Mutating a minibinder against a Synechococcaceae VOC family protein

The target is a VOC family protein from Synechococcaceae, or possibly one domain of it.

Target sequence: MTLGLVSIATPDLSRLQAFYQELLGTGPVAVIPEIYVEFQLSGLRLGLYRSHHPDFVAQPGAISICLQVKSLQAFLQNPSLQGLHLSPERHAEHGKEVDCCDPDGNRIVIHEPSPQFWSWLQHAGEC

Starting binder sequence: SSKASAYGISPFAKGIQEREFDYLLKEAREKGESEEVIREIEEKREKAKRIYDEYYERYKREN

Backbone model:
């Protein structure tokens, strides 16, 4: 069994923390000031950290993440997102989506899967 | 899932802080930084360790 935690190195932890708190609509489950911030999503832990170690320093813009939601419209009604620059909405057989950047320039896709894919995406965690 | 206290802090966080402070102390000593600079780094390390331990102990009490 392999369990996952995704961590994002950042040059500015407090700035990135503030962004993800507003994007996700929730506070972190743990904070070690200046070092590490952790969020709990449905089935994924998302970590943010600042490091000076050359093998772990931030590489802004190097990653993208996809946040899959039941309803894109409901997600985007979060008033904290009013200043966020969003791409035009894209529609396809797989679903609909928009994208934006976090303050480090990492790409974030907010994706509403079409109903036929939703159960497939949840197959591992459903009880 | 449940409230934040039910999750506990990931042990990955322990590794992150240890690696960071080990590196900062190594660099400070190699660069010949003052004792004041080294002491400041060590104080931050102990604070971070205490904070991690507090999350872990809280999780143990509540679960």
């Amino acid at each position: 069994m392999t369990l996952g935690l995704v961590s994002i190195a950042t040059p500015d932890l407090s700035r990135l923390q503030a962004f993800y708190q507003e994007l996700l609509g929730t506070g972190p489950v743990a904070v070690i000031p200046e070092i590490y911030v952790e969020f709990q999503l449905s089935g994924l832990r998302l970590g943010l950290y600042r490091s000076h170690h050359p093998d772990f320093v931030a590489q802004p813009g190097a990653i993208s993440i996809c946040l899959q939601v039941k309803s894109l419209q409901a997600f985007l009604q979060n008033p904290s997102l009013q200043g966020l620059h969003l791409s035009p909405e894209r529609h396809a057989e797989h679903g609909k989506e928009v994208d934006c950047c976090d303050p480090d320039g990492n790409r974030i896709v907010i994706h509403e899967p079409s109903p036929q894919f939703w159960s497939w995406l949840q197959h591992a965690g459903e009880c | 899932s449940s409230k934040a206290s039910a999750y506990g802090i990931s042990p990955f966080a322990k590794g992150i802080q240890e690696r960071e402070f080990d590196y900062l102390l190594k660099e400070a000593r190699e660069k010949g930084e003052s004792e004041e600079v080294i002491r400041e780094i060590e104080e931050k390390r102990e604070k971070a360790k205490r904070i991690y331990d507090e999350y872990y102990e809280r999780y143990k009490r509540e679960n």

All structures and binding changes here come from a computational model's assessment of each variant's interface, and none is measured.

The first variant combines F12L and I51V. The binder's Phe12, in helix 1, rests against the target's Leu5 and Ser7, while its Ile51, in helix 2, meets the target's Ile32 and Pro33. The pair is predicted to be tolerated, and the starting design remains the baseline. Val51 keeps both contacts, whereas Leu12 only grazes target Leu5. Somewhat smaller hydrophobic side chains seem adequate here.

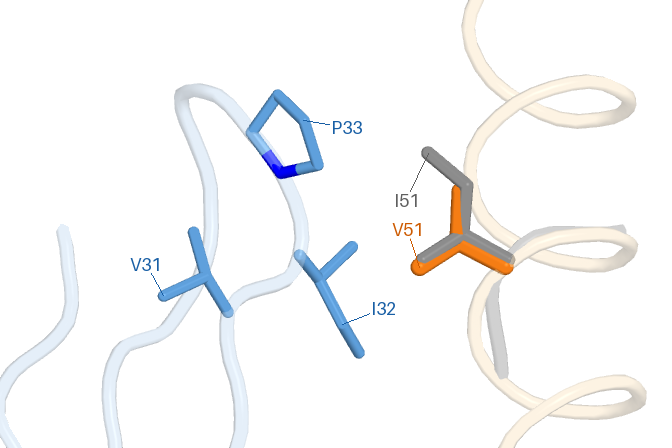
I51V beside target Val31, Ile32 and Pro33, with the old side chain gray, the new one orange and target residues blue. Dashes in these pictures mark polar contacts in a single prediction; some don't hold up in repeat predictions, and the text doesn't count them.

A4F enlarges a binder loop alanine that touches the target's Val29. Predicted binding is about the same, so the baseline stays. Phe4 lies against target Gln40 instead, while binder Tyr7 loses its contact with that glutamine and its backbone hydrogen bond to target Arg45. The ring may simply trade one set of contacts for another.

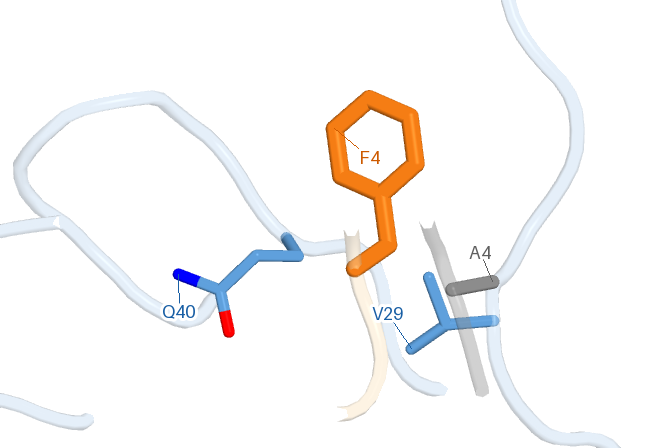
A4F with target Val29 and Gln40, the old binder overlaid on the new pose.

Q17N shortens a helix 1 glutamine that only brushes the target's Ile32 and Ile35. The variant performs on a par with the baseline in silico and is not kept. Asn17 is equally peripheral, which probably explains the indifference. Elsewhere, binder Tyr7 loses its bond to target Arg45, and binder Tyr52 its contact with target Ile32, at no evident cost.

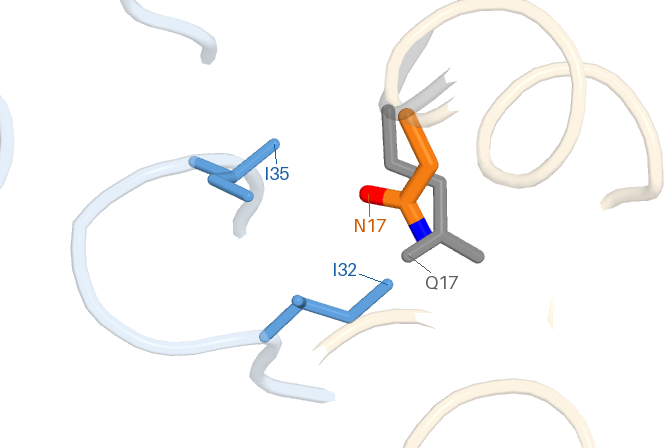
Q17N near target Ile32 and Ile35.

I9Y and R19K come together. The binder's loop residue Ile9 sits against target Ala30 and Ile32, and its Arg19, in helix 1, against target His53 and Phe56. This variant is a poorer predicted binder and is dropped. Tyr9 finds no steady partner, Lys19 retains only Phe56, and binder Tyr7 and Gly8 lose their backbone bonds to target Arg45. Gains elsewhere include a salt bridge from binder Lys44 to target Glu34. A loosened loop could explain the decline, though this variant cannot separate the mutations.

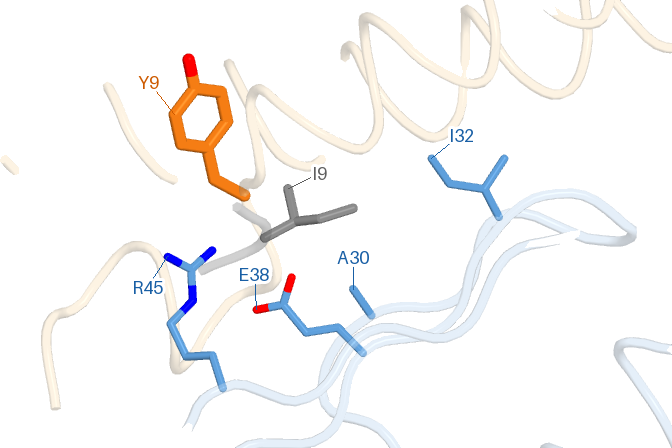
I9Y among target Ala30, Ile32, Glu38 and Arg45.

F21V and L24N alter two helix 1 residues, Phe21 against the target's Ile35 and Leu24 against its His52. The variant underperforms severely in silico and is discarded. The model cannot place it reliably, so there are no new contacts to read. Reducing two hydrophobic contacts at once may be too much, and both valine and asparagine are less favorable in a helix than the residues they replace.

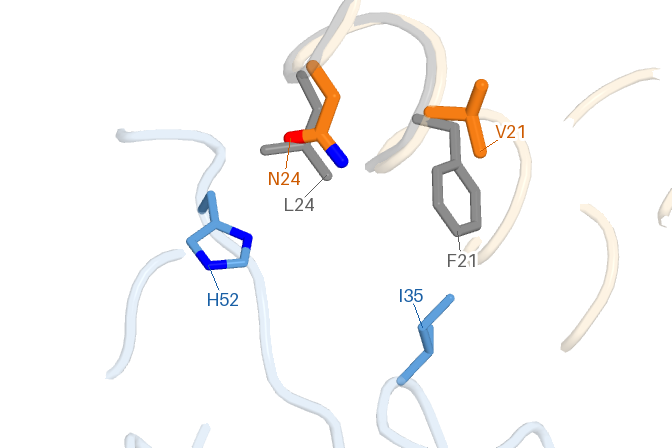
L24N and F21V with target Ile35 and His52.

F12W and A13I add bulk at adjacent helix 1 positions, where Phe12 touches target Leu5 and Ser7, and Ala13 touches target Tyr36. The combination is predicted to be damaging, leaving the baseline unchanged. Trp12 holds only Leu5, while Ile13 reaches target Ile32 as well as Tyr36. Binder Ile9 loses Ile32, and binder Gly8 loses its bond to target Arg45. Crowding by either new residue may displace the neighboring loop.

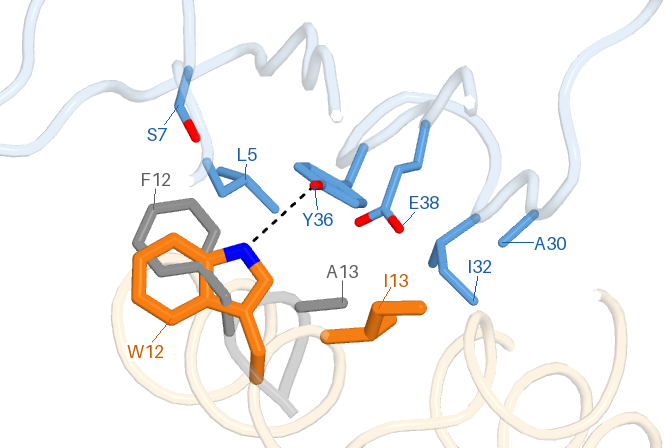
F12W and A13I among target Leu5, Ser7, Ala30, Ile32, Tyr36 and Glu38.

Y7F is paired with F21S. The binder's Tyr7 leans on target Gln40 and hydrogen-bonds through its backbone to target Arg45, while binder Phe21 covers target Ile35. The model predicts little change in binding, and neither mutation is retained. Both new residues make only glancing contact, but binder Gln17 and Glu20 now lie against Ile35, perhaps compensating. Phe21 thus looks dispensable, which casts some suspicion on L24N in the earlier pair.

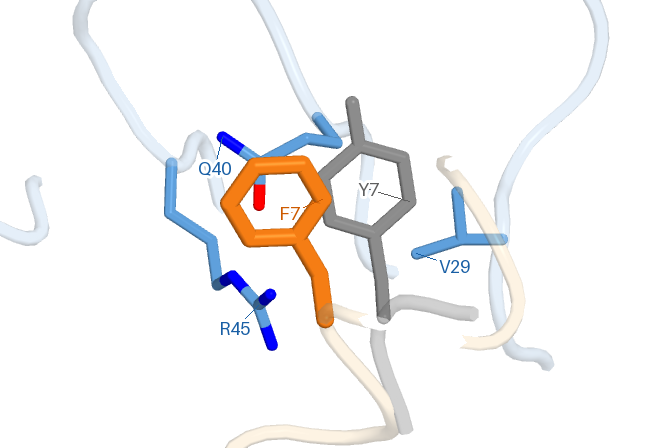
Y7F near target Val29, Gln40 and Arg45.

A4Y returns to the binder loop alanine beside the target's Val29. It is predicted to be neutral and is not adopted. Tyr4 keeps Val29 and adds target Pro28. With two aromatic replacements making no difference, this position appears to have spare room but little influence.

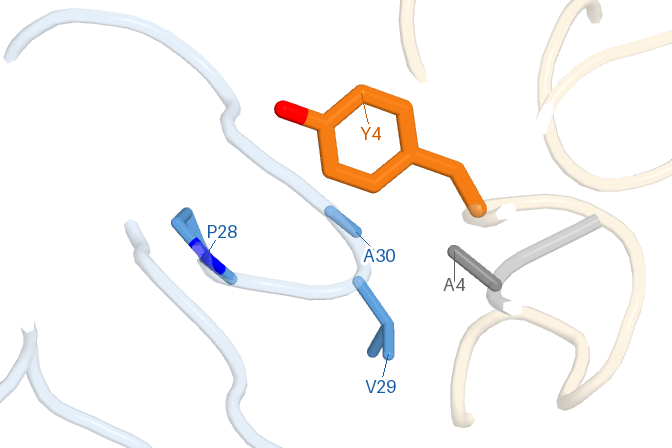
A4Y beside target Pro28, Val29 and Ala30.

I9F, on its own, replaces the binder isoleucine that lies against target Ala30 and Ile32. It underperforms in silico, and the baseline stands. Like tyrosine before it, phenylalanine makes no lasting contact, and both backbone bonds from the binder loop to target Arg45 disappear, along with binder Tyr7's contact with target Gln40. This patch on the target's strand apparently suits a compact aliphatic side chain better than a broad ring.

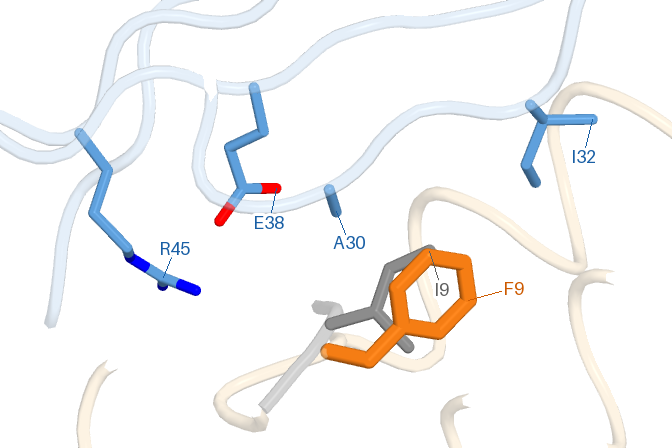
I9F among target Ala30, Ile32, Glu38 and Arg45.

L24E puts a charge in place of the binder leucine resting on the target's His52. The result is a poorer predicted binder, which is set aside. Glu24 only skims target Arg50 and His52. Binder Glu20 also loses side-chain contact and a hydrogen bond with His52, though it gains a bond to the backbone of target His53. Leucine probably helps seat the histidine ring beside Glu20, a job polar residues would do poorly.

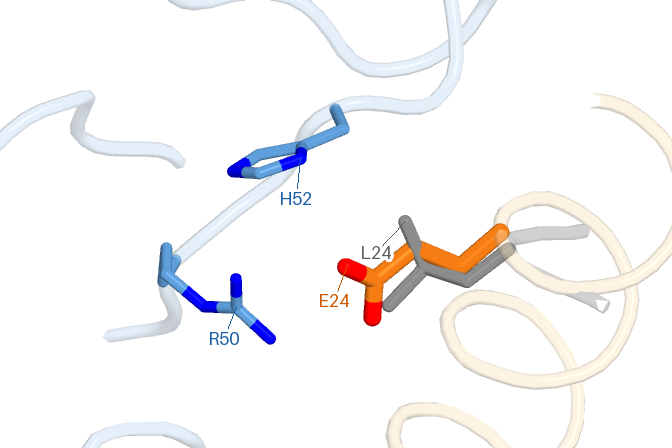
L24E near target Arg50 and His52.

Y52F removes the hydroxyl from a helix 2 tyrosine that contacts the target's Ile32. The mutation is predicted to be tolerated, without displacing the baseline. Phe52 sits more loosely against Ile32, binder Glu20 loses its bond to target Ser51, and binder Lys44 forms a salt bridge with target Glu34. The hydroxyl seems unimportant, or these shifts offset one another.

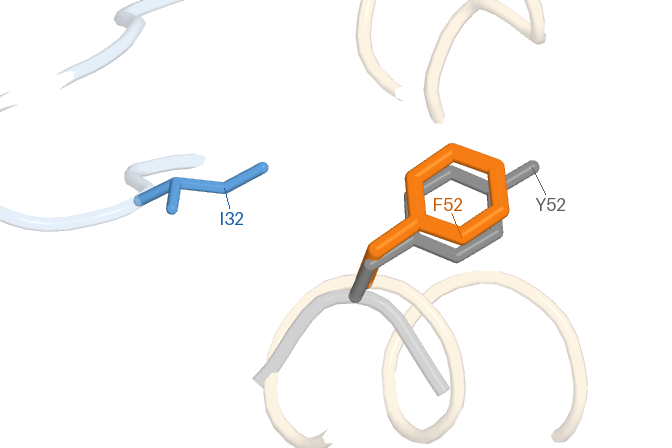
Y52F beside target Ile32.

I9T and A48L involve the binder's Ile9, against target Ala30 and Ile32, and its Ala48, in helix 2, which just reaches Ile32. Together they are predicted to be highly damaging and are rejected. No trustworthy binding arrangement emerges. Threonine keeps isoleucine's branching but makes a hydrophobic contact partly polar, while leucine may crowd the same target residue. Either could be responsible.

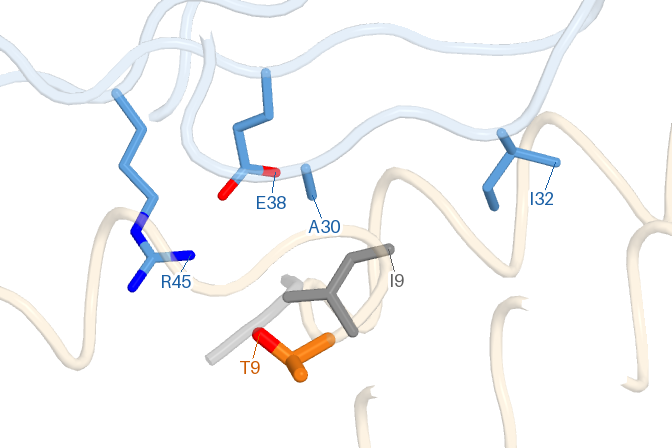
I9T with target Ala30, Ile32, Glu38 and Arg45, the variant overlaid on the earlier design's pose.

F12Y and K44Y introduce two tyrosines. Binder Phe12 contacts target Leu5 and Ser7, and binder Lys44, in helix 2, lies at the edge of target Glu34. The variant underperforms the baseline in silico and is not carried forward. Tyr12 keeps only Leu5, and binder Tyr7 loses its bond to target Arg45. Tyr44, however, touches target Ile35 and hydrogen-bonds to the backbone of target Pro33, and binder Ser10 gains a bond to target Glu38. A poorly accommodated hydroxyl at position 12 is possible, but the contacts do not settle the cause.

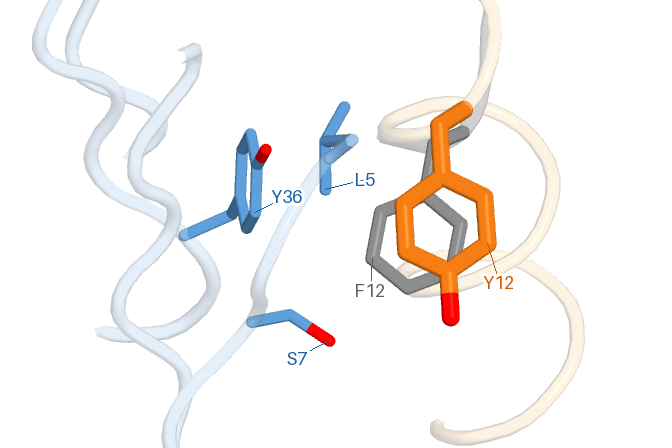
F12Y with target Leu5, Ser7 and Tyr36.

R19K is now tried alone, replacing the binder arginine that lies along target His53 and Phe56. It outperforms the baseline in silico and takes its place. Lys19 touches only Phe56, but binder Phe12 gains target Tyr49, and binder Ile16 exchanges target Tyr36 for Phe56. Binder Tyr7 loses its bond to target Arg45. The slimmer lysine may let helix 1 settle better against the aromatic patch. This result also points to I9Y as the liability in the earlier pairing.

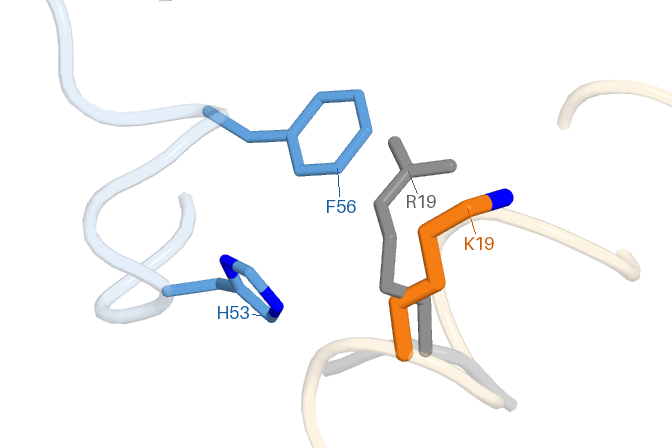
R19K beside target His53 and Phe56.

F12D and Y23N both remove rings from helix 1. In the new baseline, Phe12 contacts target Leu5, Ser7, Tyr36 and Tyr49, while Tyr23 lies against target His52, His53 and Pro54. The variant is a far poorer predicted binder and is abandoned. Its position on the target is too uncertain to interpret. Burying aspartate in a largely hydrophobic patch should be costly, and asparagine offers much less surface than tyrosine, but their separate effects are unknown.

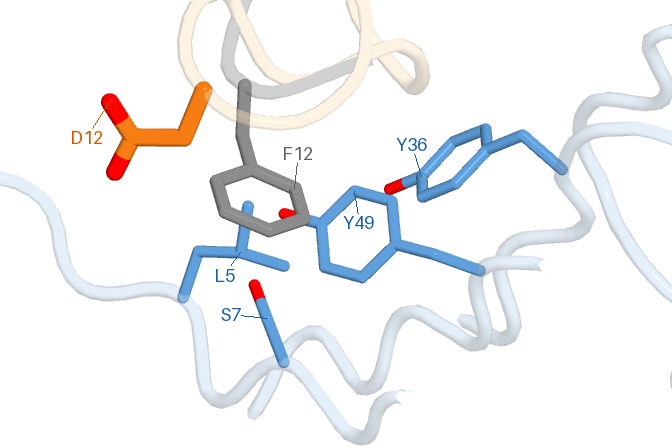
F12D among target Leu5, Ser7, Tyr36 and Tyr49.

E20W and Y55W each introduce tryptophan. Binder Glu20 nestles against target Ser51 and His52, hydrogen-bonding to both and to the His52 backbone. Binder Tyr55, in helix 2, touches target Ala30 and bonds to the backbone of target Val31. Predicted binding deteriorates sharply, so the baseline stays. The model finds no dependable placement. Tryptophan can reproduce neither a carboxylate's hydrogen bonds nor the geometry of a tyrosine hydroxyl, so either mutation may remove an anchor.

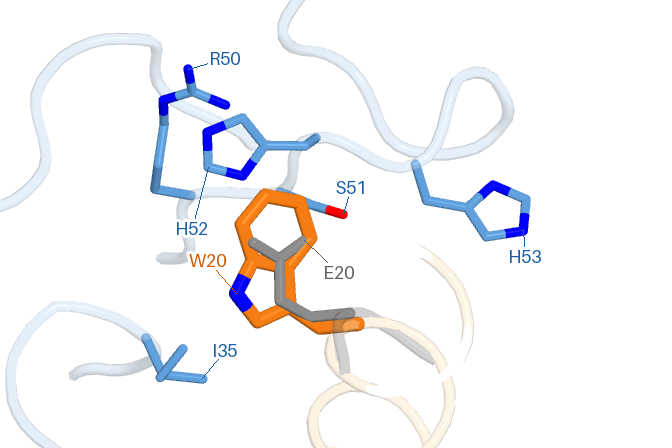
E20W with target Ile35, Arg50, Ser51, His52 and His53, the variant overlaid on the earlier design's pose.

G15L and K47R change Gly15 in helix 1 and Lys47 in helix 2, neither of which has steady target contact. The pair is predicted to be advantageous and joins R19K in the baseline. Leu15 brushes target Phe56, while Arg47 stays out of contact. Binder Ile16 adds target Tyr36 and Ser51, and binder Lys19 reaches target His53. Replacing glycine could steady the helix and extend its hydrophobic face, although neither mutation is tested alone.

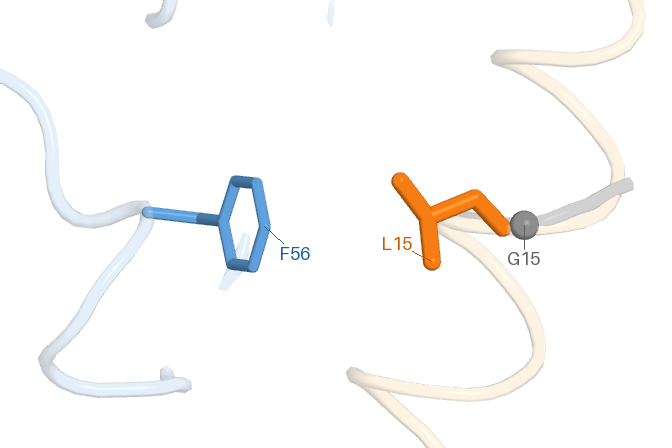
G15L near target Phe56.

I16V is combined with Y59W. Binder Ile16 touches target Tyr36, Tyr49, Ser51 and Phe56, whereas binder Tyr59, in helix 2, has no persistent partner on the target. The variant is a better predicted binder and becomes the baseline. Val16 keeps only the two tyrosines, and Trp59 makes no steady contact. Binder Ile9 loses a contact with target Tyr36, but binder Tyr7 now touches target Glu38 and hydrogen-bonds to it and to target Gln40. A small repositioning may favor those bonds, though the contacts do not reveal which mutation causes it.

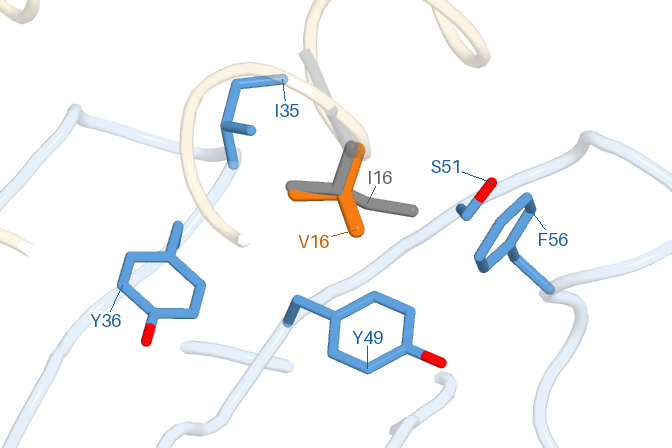
I16V among target Ile35, Tyr36, Tyr49, Ser51 and Phe56.

The best design overall carries G15L, I16V, R19K, K47R and Y59W. It is a far better predicted binder than the starting design, with a confidently modelled interface.

Final binder sequence: SSKASAYGISPFAKLVQEKEFDYLLKEAREKGESEEVIREIEEKRERAKRIYDEYYERWKREN

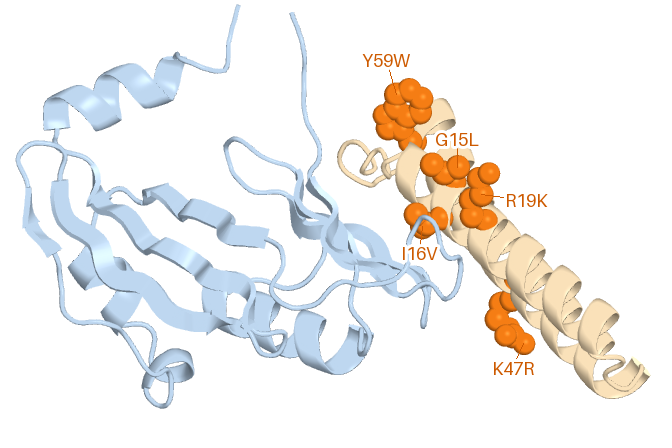
The whole final complex, with the target pale blue, the binder pale orange and side chains that differ from the start as orange spheres.

Along the target's strands, the predictions favor a compact aliphatic residue at binder position 9, against target Ala30 and Ile32. The surrounding binder loop supplies hydrogen bonds, from Tyr7, Gly8 and Ser10 to target Glu38, Gln40 and Arg45. Helix 2 adds hydrophobic cover over target Ile32 through Ile51 and Tyr52, and binder Tyr55 bonds to the backbone of target Val31.

On the target's aromatic patch of Tyr36, Tyr49 and Phe56, the favored binder face is hydrophobic and moderately sized: Phe12, Ala13, Leu15 and Val16, with lysine preferred to arginine at 19. At the target's Ser51 to Pro54 loop, the best design keeps Glu20 for hydrogen bonding, with Tyr23 and Leu24 against the target's His52.

The predictions argue most directly against an aromatic ring at binder position 9 and glutamate at 24. Paired mutations also suggest avoiding larger or charged residues at 12, extra bulk at 13 or 48, and the loss of Glu20, Tyr23 or Tyr55, without isolating any one cause. Binder positions 4, 17, 21, 51 and 52 appear more forgiving.